Redesigning a nanobody against the helical face of Csm2

The target is the CRISPR system Cms protein Csm2 from Bacillota, a small protein built from helices. The face considered here poses a mixed chemical problem. Aromatic residues (Phe110, Phe113, Tyr114) offer grease to cover, but Glu6, Glu9, Glu105 and Arg102 lie close by, and each charge needs a suitable partner or access to water. A binder must therefore bury hydrophobic surface without stranding charge. All structures and binding outcomes described here were computed; none was measured in a laboratory.

Target sequence: MKKCVEKAEAVITSLQKNRIKGITTNKLRNLLSLTNFLFDMSRQEGDVLSEEMQERVAYTRMRFAYEAGRDQEVKEFIEKAELMTVMKAIGNSKSRLEQFCRYMESLVGFHKFYFESEGR

The binder is a nanobody, numbered, like the target, sequentially along the chain shown.

Starting nanobody: EVQLVESGGGLVQPGGSLRLSCTASGMISDIIAMGWYRQAPGNQRELAATIFALGRTKYADSVKGRFTISRDKNTVYLQMNSLKPEDTAVYYCHLYLLSEDLRLVDYWGQGTQVTVSS

Structure prediction before any mutation:
């Protein structure tokens, strides 16, 4: 399934057109760190996520909103990648949670490779 | 687990052309980018050309207009025209992918020598 990588490419390239440096690689990795363990924990879930797992996803979404509130570059990235919407759509679905985790890693991978020369 | 097989290097005169190819085989998951890096003696490895999943390309300034990268599934090609002695280097195929277990992994070919001299 290629949609995650292709969507990530489209998001990252749309940021380039403004010649404004968007979110740095470090800031993006900090966002990714908020999703650490979600993929690993999902392996112990059935197709319908437990209430505990759903609460962890909701907490992660709240942490993204917090980071968006404190940093304009992070806010613009979260909005362009539609991360609040994508996380809300997970609901109780293990499949959608795993797709979200794959999407996040795709964003990081493409961003790093495409913009590596801009970061330190 | 993933293997890259390169071909197409060699010796050419200035102004000549070569076409490099590289095929990835094995457990190929989501490809983020494929491309070619080059390394001349005494220098660091540098990007020559990259092609991304949606077909966008990036080139080093030193090769723009002379090199063309293209991809067909798991095979990447580098058409090198108007070759100059400065293009002499070992050219390495590069694959950057997202594995099924969500790891970002680089793979490199063994390298193929391109020599441009009269």

In the starting model, binder Phe52 in CDR2 covered target Phe110, Phe113 and Tyr114, while Leu54 lay against Glu6, Glu9 and Ala10. In CDR1, Asp30 formed a salt bridge with target Arg102. CDR3 reached the same arginine and its neighbors. This was the first baseline.

The first step combined alanine 53 to serine and arginine 56 to asparagine, both in CDR2, with leucine 98 to valine in CDR3. The triple variant scores far above the baseline in the predictions, and all three edits were carried forward. Ser53 kept its backbone hydrogen bond to target Glu9 and added one from its side chain. Arg56 had only lain against Thr13, whereas Asn56 hydrogen-bonded to Glu9 and Tyr114. Val98 still covered Arg102 and Glu105, but not Ser106. The new polar partners for Glu9 probably helped, though the edits were not separated.

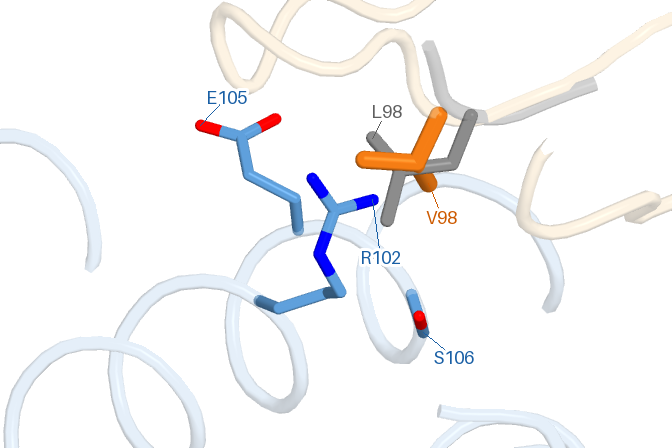
Leucine 98 to valine, with the old side chain gray, the new one orange and target residues Arg102, Glu105 and Ser106 blue. These views use one predicted model apiece and draw its polar contacts as dashes; the description keeps to bonds found in a majority of the models.

The next step changed serine 53 to methionine. This variant is predicted to bind far worse, and the baseline stood. Ser53 had been hydrogen-bonding to target Glu9 through both backbone and side chain. With methionine, the model gave no reliable placement, so no new contacts can be read. A likely reason is that a long hydrophobic side chain cannot replace serine's polar link to a carboxylate.

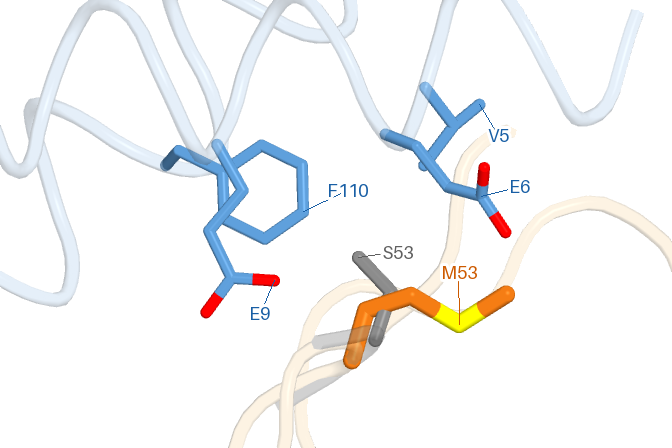
Serine 53 to methionine, with target residues Val5, Glu6, Glu9 and Phe110.

Next came leucine 102 to glycine, in CDR3. It is expected to be a stronger binder than the baseline, by a clear margin, and the edit was kept. Leu102 had rested on target Phe39, Cys101 and Arg102; Gly102 made only marginal contact there. Meanwhile, binder Ser29 gained a hydrogen bond to Arg102, and Leu104 packed against Glu105. Perhaps the bulky leucine had hindered a better arrangement around these charged residues.

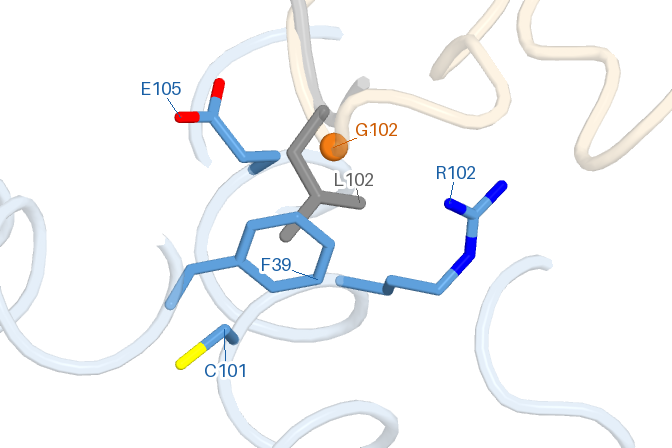
Leucine 102 to glycine, with target residues Phe39, Cys101, Arg102 and Glu105.

The following step joined isoleucine 31 to alanine and isoleucine 32 to valine, in CDR1, with tyrosine 96 to isoleucine in CDR3. Together they are expected to reduce affinity greatly, so none was kept. Residue 31 touched target Val5 only lightly before and after. Val32 held Phe110 but lost Ser106 and Gly109, and Ile96 held Phe113 but lost Gly109 and Lys112. The smaller side chains seem to have left the surface less well covered, but the blame cannot be divided.

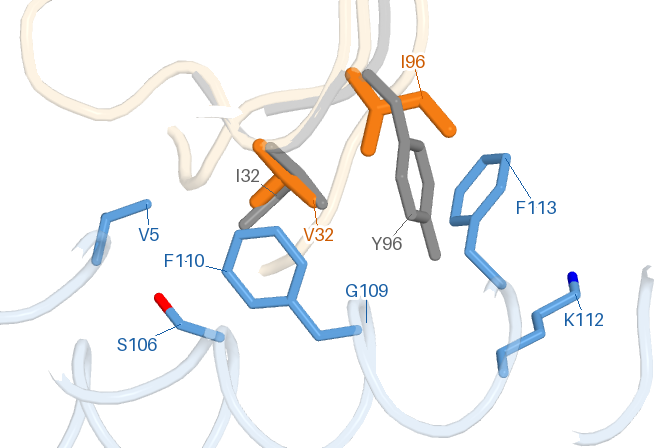
Isoleucine 32 to valine and tyrosine 96 to isoleucine, with target residues Val5, Ser106, Gly109, Phe110, Lys112 and Phe113.

Leucine 54 to methionine, in CDR2, was then tried alone. It scores below the baseline in the predictions, a plain loss, and leucine stayed. Both side chains lay against target Glu6, Glu9 and Ala10, and both residues kept the backbone hydrogen bond to Glu9. The contacts therefore do not explain the drop; methionine's greater flexibility is one possible cause.

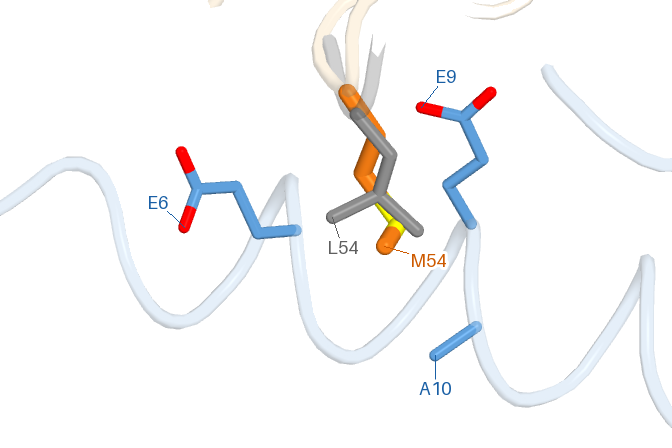
Leucine 54 to methionine, with target residues Glu6, Glu9 and Ala10.

Asparagine 56 to tyrosine followed, also in CDR2. The variant is predicted to bind much worse, and asparagine remained in the baseline. Asn56 had been hydrogen-bonded to target Glu9 and Tyr114, but the tyrosine version had no trustworthy pose. The aromatic ring is far bulkier than asparagine's compact amide, and probably could not take its place.

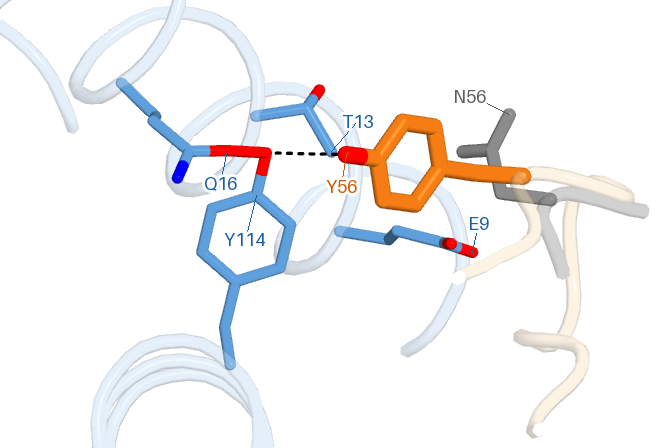
Asparagine 56 to tyrosine, with target residues Glu9, Thr13, Gln16 and Tyr114.

Position 54 was revisited with leucine to phenylalanine. Affinity is expected to fall sharply, and Leu54 was retained. The leucine's contacts with target Glu6, Glu9 and Ala10 could not be compared with new ones, because the model was unsure where the variant would sit. The likely difficulty is size: a rigid ring asks for more room than leucine does.

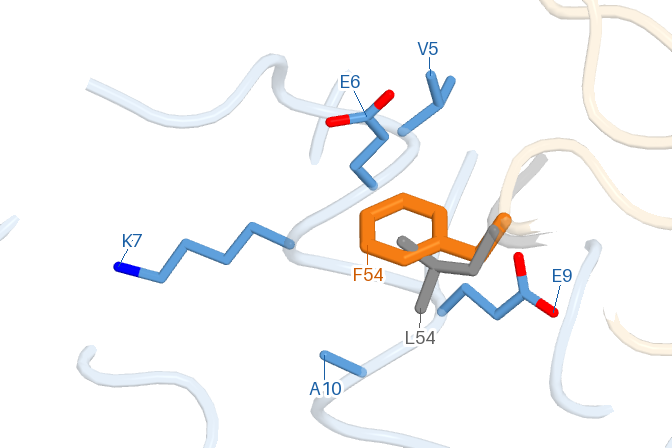
Leucine 54 to phenylalanine, the variant laid onto the earlier design's pose, with target residues Val5, Glu6, Lys7, Glu9 and Ala10.

The next step combined isoleucine 31 to valine, phenylalanine 52 to leucine, and glycine 102 back to leucine. This set is predicted to bind worse than the baseline, and all three edits were dropped. Leu52 still covered target Phe110, Phe113 and Tyr114 but no longer reached Glu9. Leu102 regained Phe39, Cys101 and Arg102, while hydrogen bonds from Ser29 and Lys58 disappeared. Losing an aromatic ring at 52 may have contributed, but the edits were not tested apart.

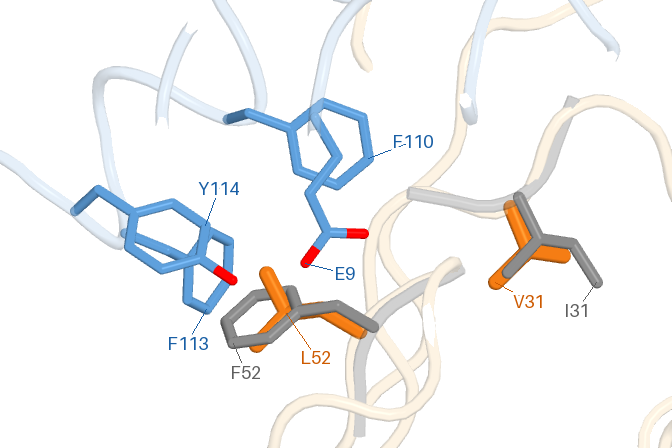
Phenylalanine 52 to leucine and isoleucine 31 to valine, with target residues Glu9, Phe110, Phe113 and Tyr114.

Tyrosine 96 to tryptophan, in CDR3, came next. It is expected to be a weaker binder, plainly so, and tyrosine stayed. Tyr96 had covered target Gly109, Lys112 and Phe113; Trp96 kept the last two but lost Gly109. The hydrogen bond from the Lys58 side chain to the backbone of Phe113 also went. The larger indole probably fits less closely here.

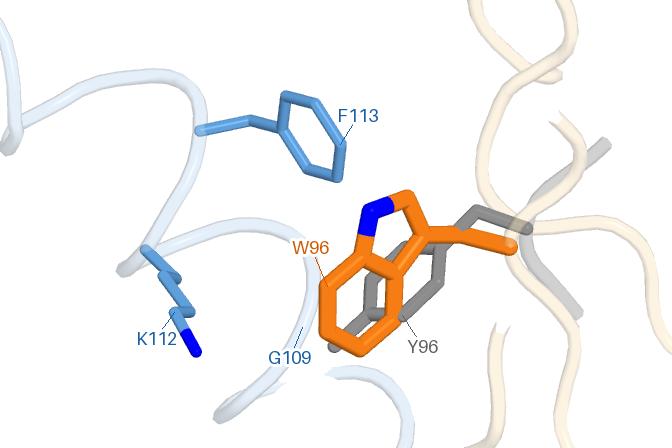
Tyrosine 96 to tryptophan, with target residues Gly109, Lys112 and Phe113.

Another step took alanine 33 to phenylalanine in CDR1, with valine 98 to leucine and aspartate 101 to serine in CDR3. The combination scores below the baseline in the predictions, and none of it was adopted. Phe33 touched target Phe113, as alanine had, and Leu98 made the same contacts as Val98. Ser101 gave up a salt bridge with Arg43, while Ile32 lost Ser106 and Gly109. The much larger side chain at 33 may have disturbed neighboring Ile32, but this is uncertain with three edits together.

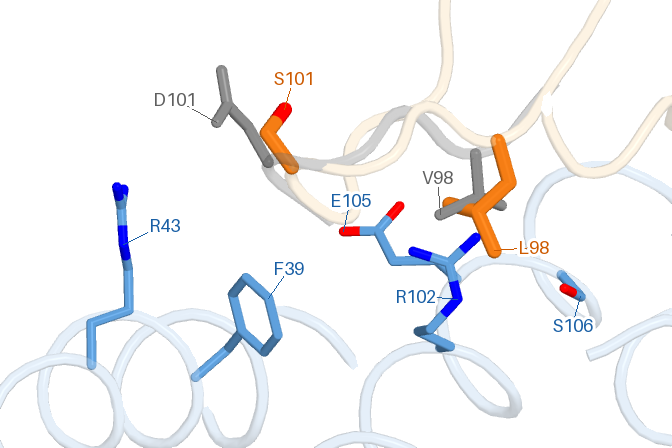
Valine 98 to leucine and aspartate 101 to serine, with target residues Phe39, Arg43, Arg102, Glu105 and Ser106.

Phenylalanine 52 to asparagine, serine 53 to threonine and glycine 102 to leucine were then combined. The predictions put this variant far below the baseline, which did not change. Phe52 had covered target Glu9, Phe110, Phe113 and Tyr114, and Ser53 had bonded to Glu9, but no dependable complex emerged with the replacements. A polar asparagine is a poor substitute for an aromatic ring among aromatic residues, which may be part of the reason.

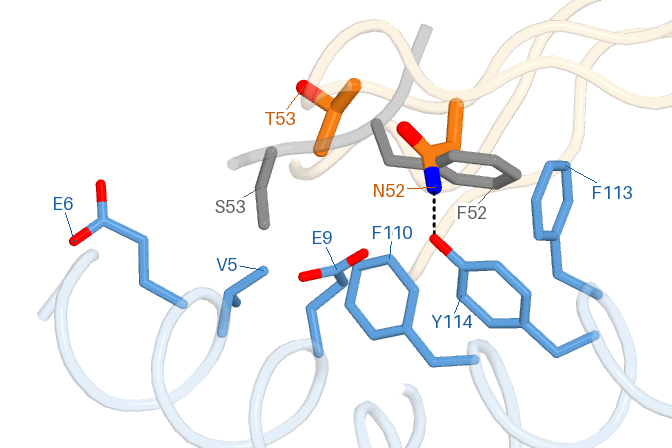
Phenylalanine 52 to asparagine and serine 53 to threonine, with target residues Val5, Glu6, Glu9, Phe110, Phe113 and Tyr114.

Isoleucine 32 to aspartate, in CDR1, was a single edit. It is expected to reduce affinity severely, and isoleucine was kept. Ile32 had lain against target Ser106, Gly109 and Phe110; with aspartate, the model lost confidence in the complex. Placing a negative charge against a largely nonpolar patch is probably costly.

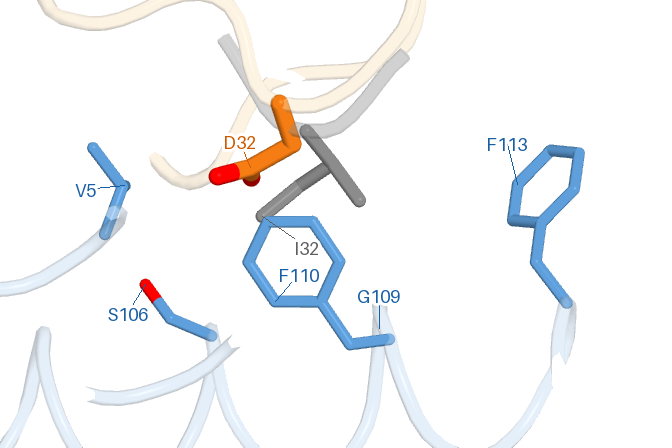
Isoleucine 32 to aspartate, the variant laid onto the earlier design's pose, with target residues Val5, Ser106, Gly109, Phe110 and Phe113.

Aspartate 101 to glycine, in CDR3, was next. The variant is predicted to bind better than the baseline, a plain gain, and Gly101 was carried forward. Asp101 had made a salt bridge with target Arg43, while glycine only grazed Phe39 and Arg43. In exchange, binder Arg103 packed against Asn36, and the backbone of Leu104 hydrogen-bonded to Glu105. Glycine's small size and flexibility may have let the loop settle better, at the price of one salt bridge.

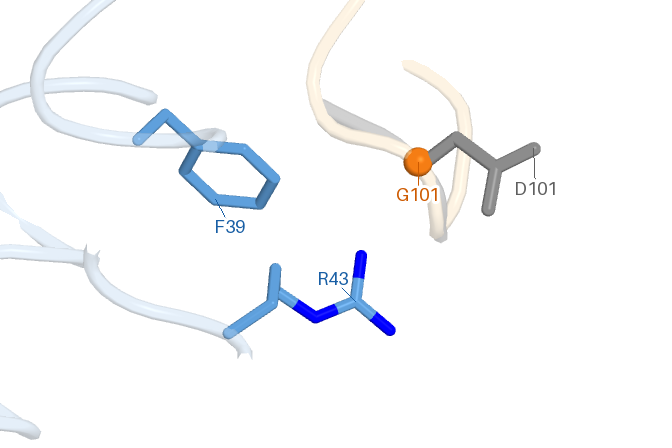
Aspartate 101 to glycine, with target residues Phe39 and Arg43.

The next step brought together serine 29 to arginine, lysine 58 to serine and tyrosine 96 to isoleucine. Predicted binding is far worse, and the baseline was left alone. The whole pose shifted. Arg29 found no steady partner, and Ser58 lost the lysine's hydrogen bond to the backbone of target Phe113. Ile96 still covered Gly109, Lys112 and Phe113, but Ile32 and Ala33 each lost a contact. Arginine 29 may have been repelled by nearby Arg102, though no single edit can be held responsible.

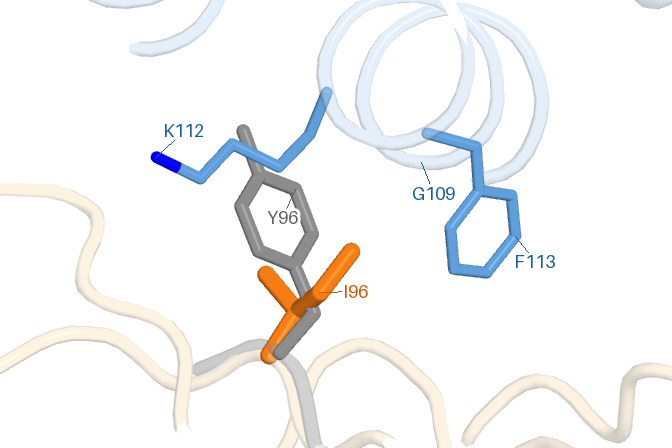
Tyrosine 96 to isoleucine, the old binder laid onto the new pose, with target residues Gly109, Lys112 and Phe113.

Asparagine 56 to serine was then tested alone. It is expected to be a much weaker binder, so asparagine stayed. Ser56 still hydrogen-bonded to target Glu9 and Tyr114, and the only recorded loss was Leu54's contact with Ala10. That hardly accounts for so large a drop; serine's shorter reach may make the same bonds less favorable.

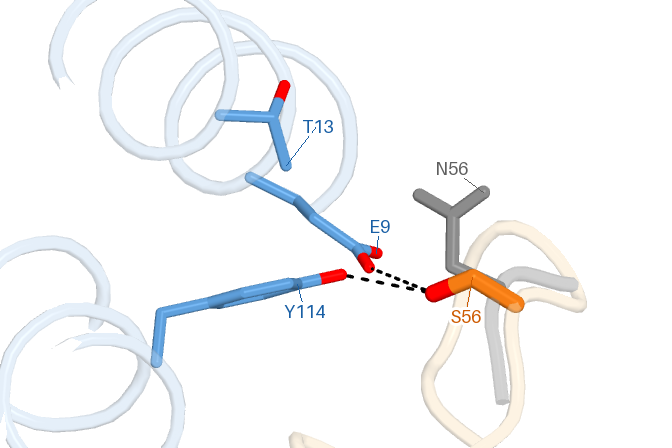
Asparagine 56 to serine, with target residues Glu9, Thr13 and Tyr114.

A further step joined isoleucine 28 to valine in CDR1 with leucine 97 to lysine and serine 99 to asparagine in CDR3. It scores about level with the baseline in the predictions, and the edits were not carried forward. Residues 28 and 97 had no steady target contact before or after. Asn99 kept the backbone hydrogen bond to target Arg102, while a similar bond moved from Val98 to Glu100. Side chains that point away from the target would be expected to matter little.

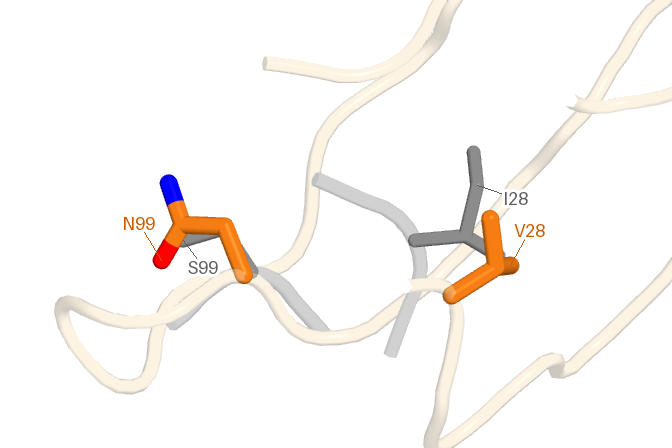
Serine 99 to asparagine and isoleucine 28 to valine, with no target residue close enough to be drawn.

Aspartate 30 to isoleucine, in CDR1, followed. The variant is predicted to bind far worse, and the aspartate was retained. Asp30 had touched target Val5 and formed a salt bridge with Arg102. Ile30 lay against Met1, Val5 and Arg102, so it gained grease but lost the charge pairing. Ser53 also lost its side-chain bond to Glu9. Leaving Arg102 without its acidic partner is the likeliest reason.

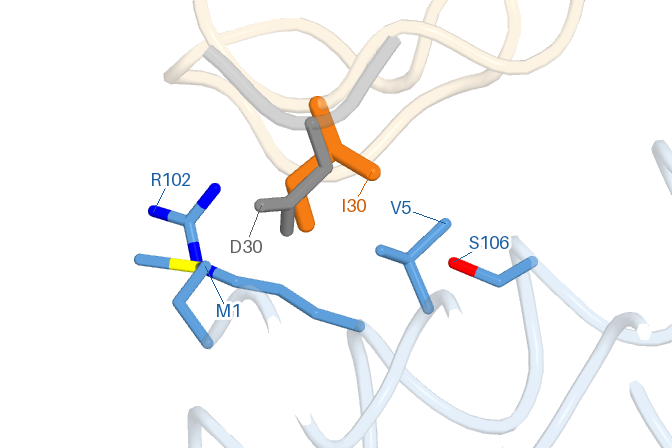
Aspartate 30 to isoleucine, with target residues Met1, Val5, Arg102 and Ser106.

The last step was phenylalanine 52 to tyrosine, in CDR2. Its affinity is expected to be greatly reduced, and phenylalanine kept its place. Tyr52 still covered target Phe110, Phe113 and Tyr114, but lost Glu9, and Lys58 lost its hydrogen bond to the backbone of Phe113. The added hydroxyl is probably unwelcome in this greasy setting.

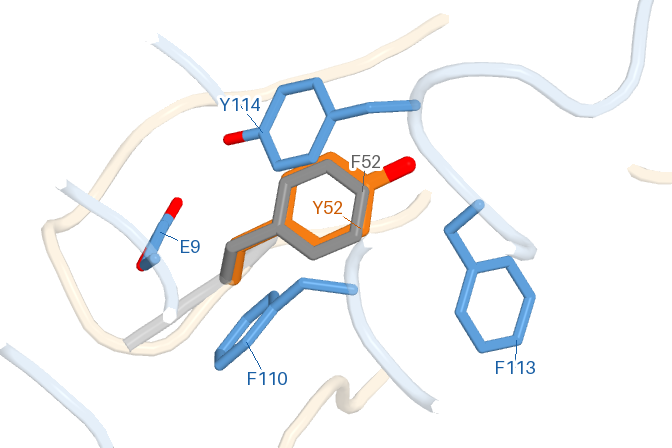
Phenylalanine 52 to tyrosine, with target residues Glu9, Phe110, Phe113 and Tyr114.

The best design overall is therefore the starting nanobody with Ser53, Asn56, Val98, Gly101 and Gly102, and it is predicted to bind far better than the start.

Final nanobody: EVQLVESGGGLVQPGGSLRLSCTASGMISDIIAMGWYRQAPGNQRELAATIFSLGNTKYADSVKGRFTISRDKNTVYLQMNSLKPEDTAVYYCHLYLVSEGGRLVDYWGQGTQVTVSS

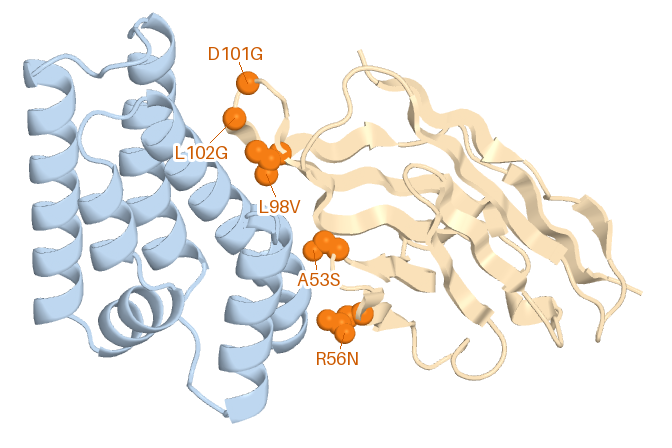
The whole final complex, target pale blue and binder pale orange, with the side chains that differ from the start as orange spheres.

Taken together, the predictions favor a greasy center with polar contacts around it. At 52 they favor phenylalanine, to cover target Phe110, Phe113 and Tyr114; even an added hydroxyl was costly. At 54 they favor leucine over methionine or phenylalanine, and at 96 tyrosine over tryptophan. Isoleucine at 96 appeared only in combinations that did badly. Position 32 wants a hydrophobic side chain against Gly109 and Phe110, and a negative charge there should be avoided.

Around that center, the charged target residues want matched partners. Aspartate at 30 suits Arg102. Asparagine at 56 suits Glu9 and Tyr114, and neither serine nor tyrosine replaced it. Serine at 53 also serves Glu9, and methionine does not, although serine's advantage over the original alanine was never isolated. The same doubt covers valine at 98, where leucine made similar contacts.

In CDR3, glycine was favored at both 101 and 102, each in a single edit, so more contact was not always better: one change gave up a salt bridge and the other a hydrophobic contact. Positions 28, 97 and 99 appear tolerant, at least to the edits tried together there. For this face of Csm2, the predictions favor close-fitting grease in the middle, a matched partner for Glu9 and Arg102, and little bulk at the tip of CDR3.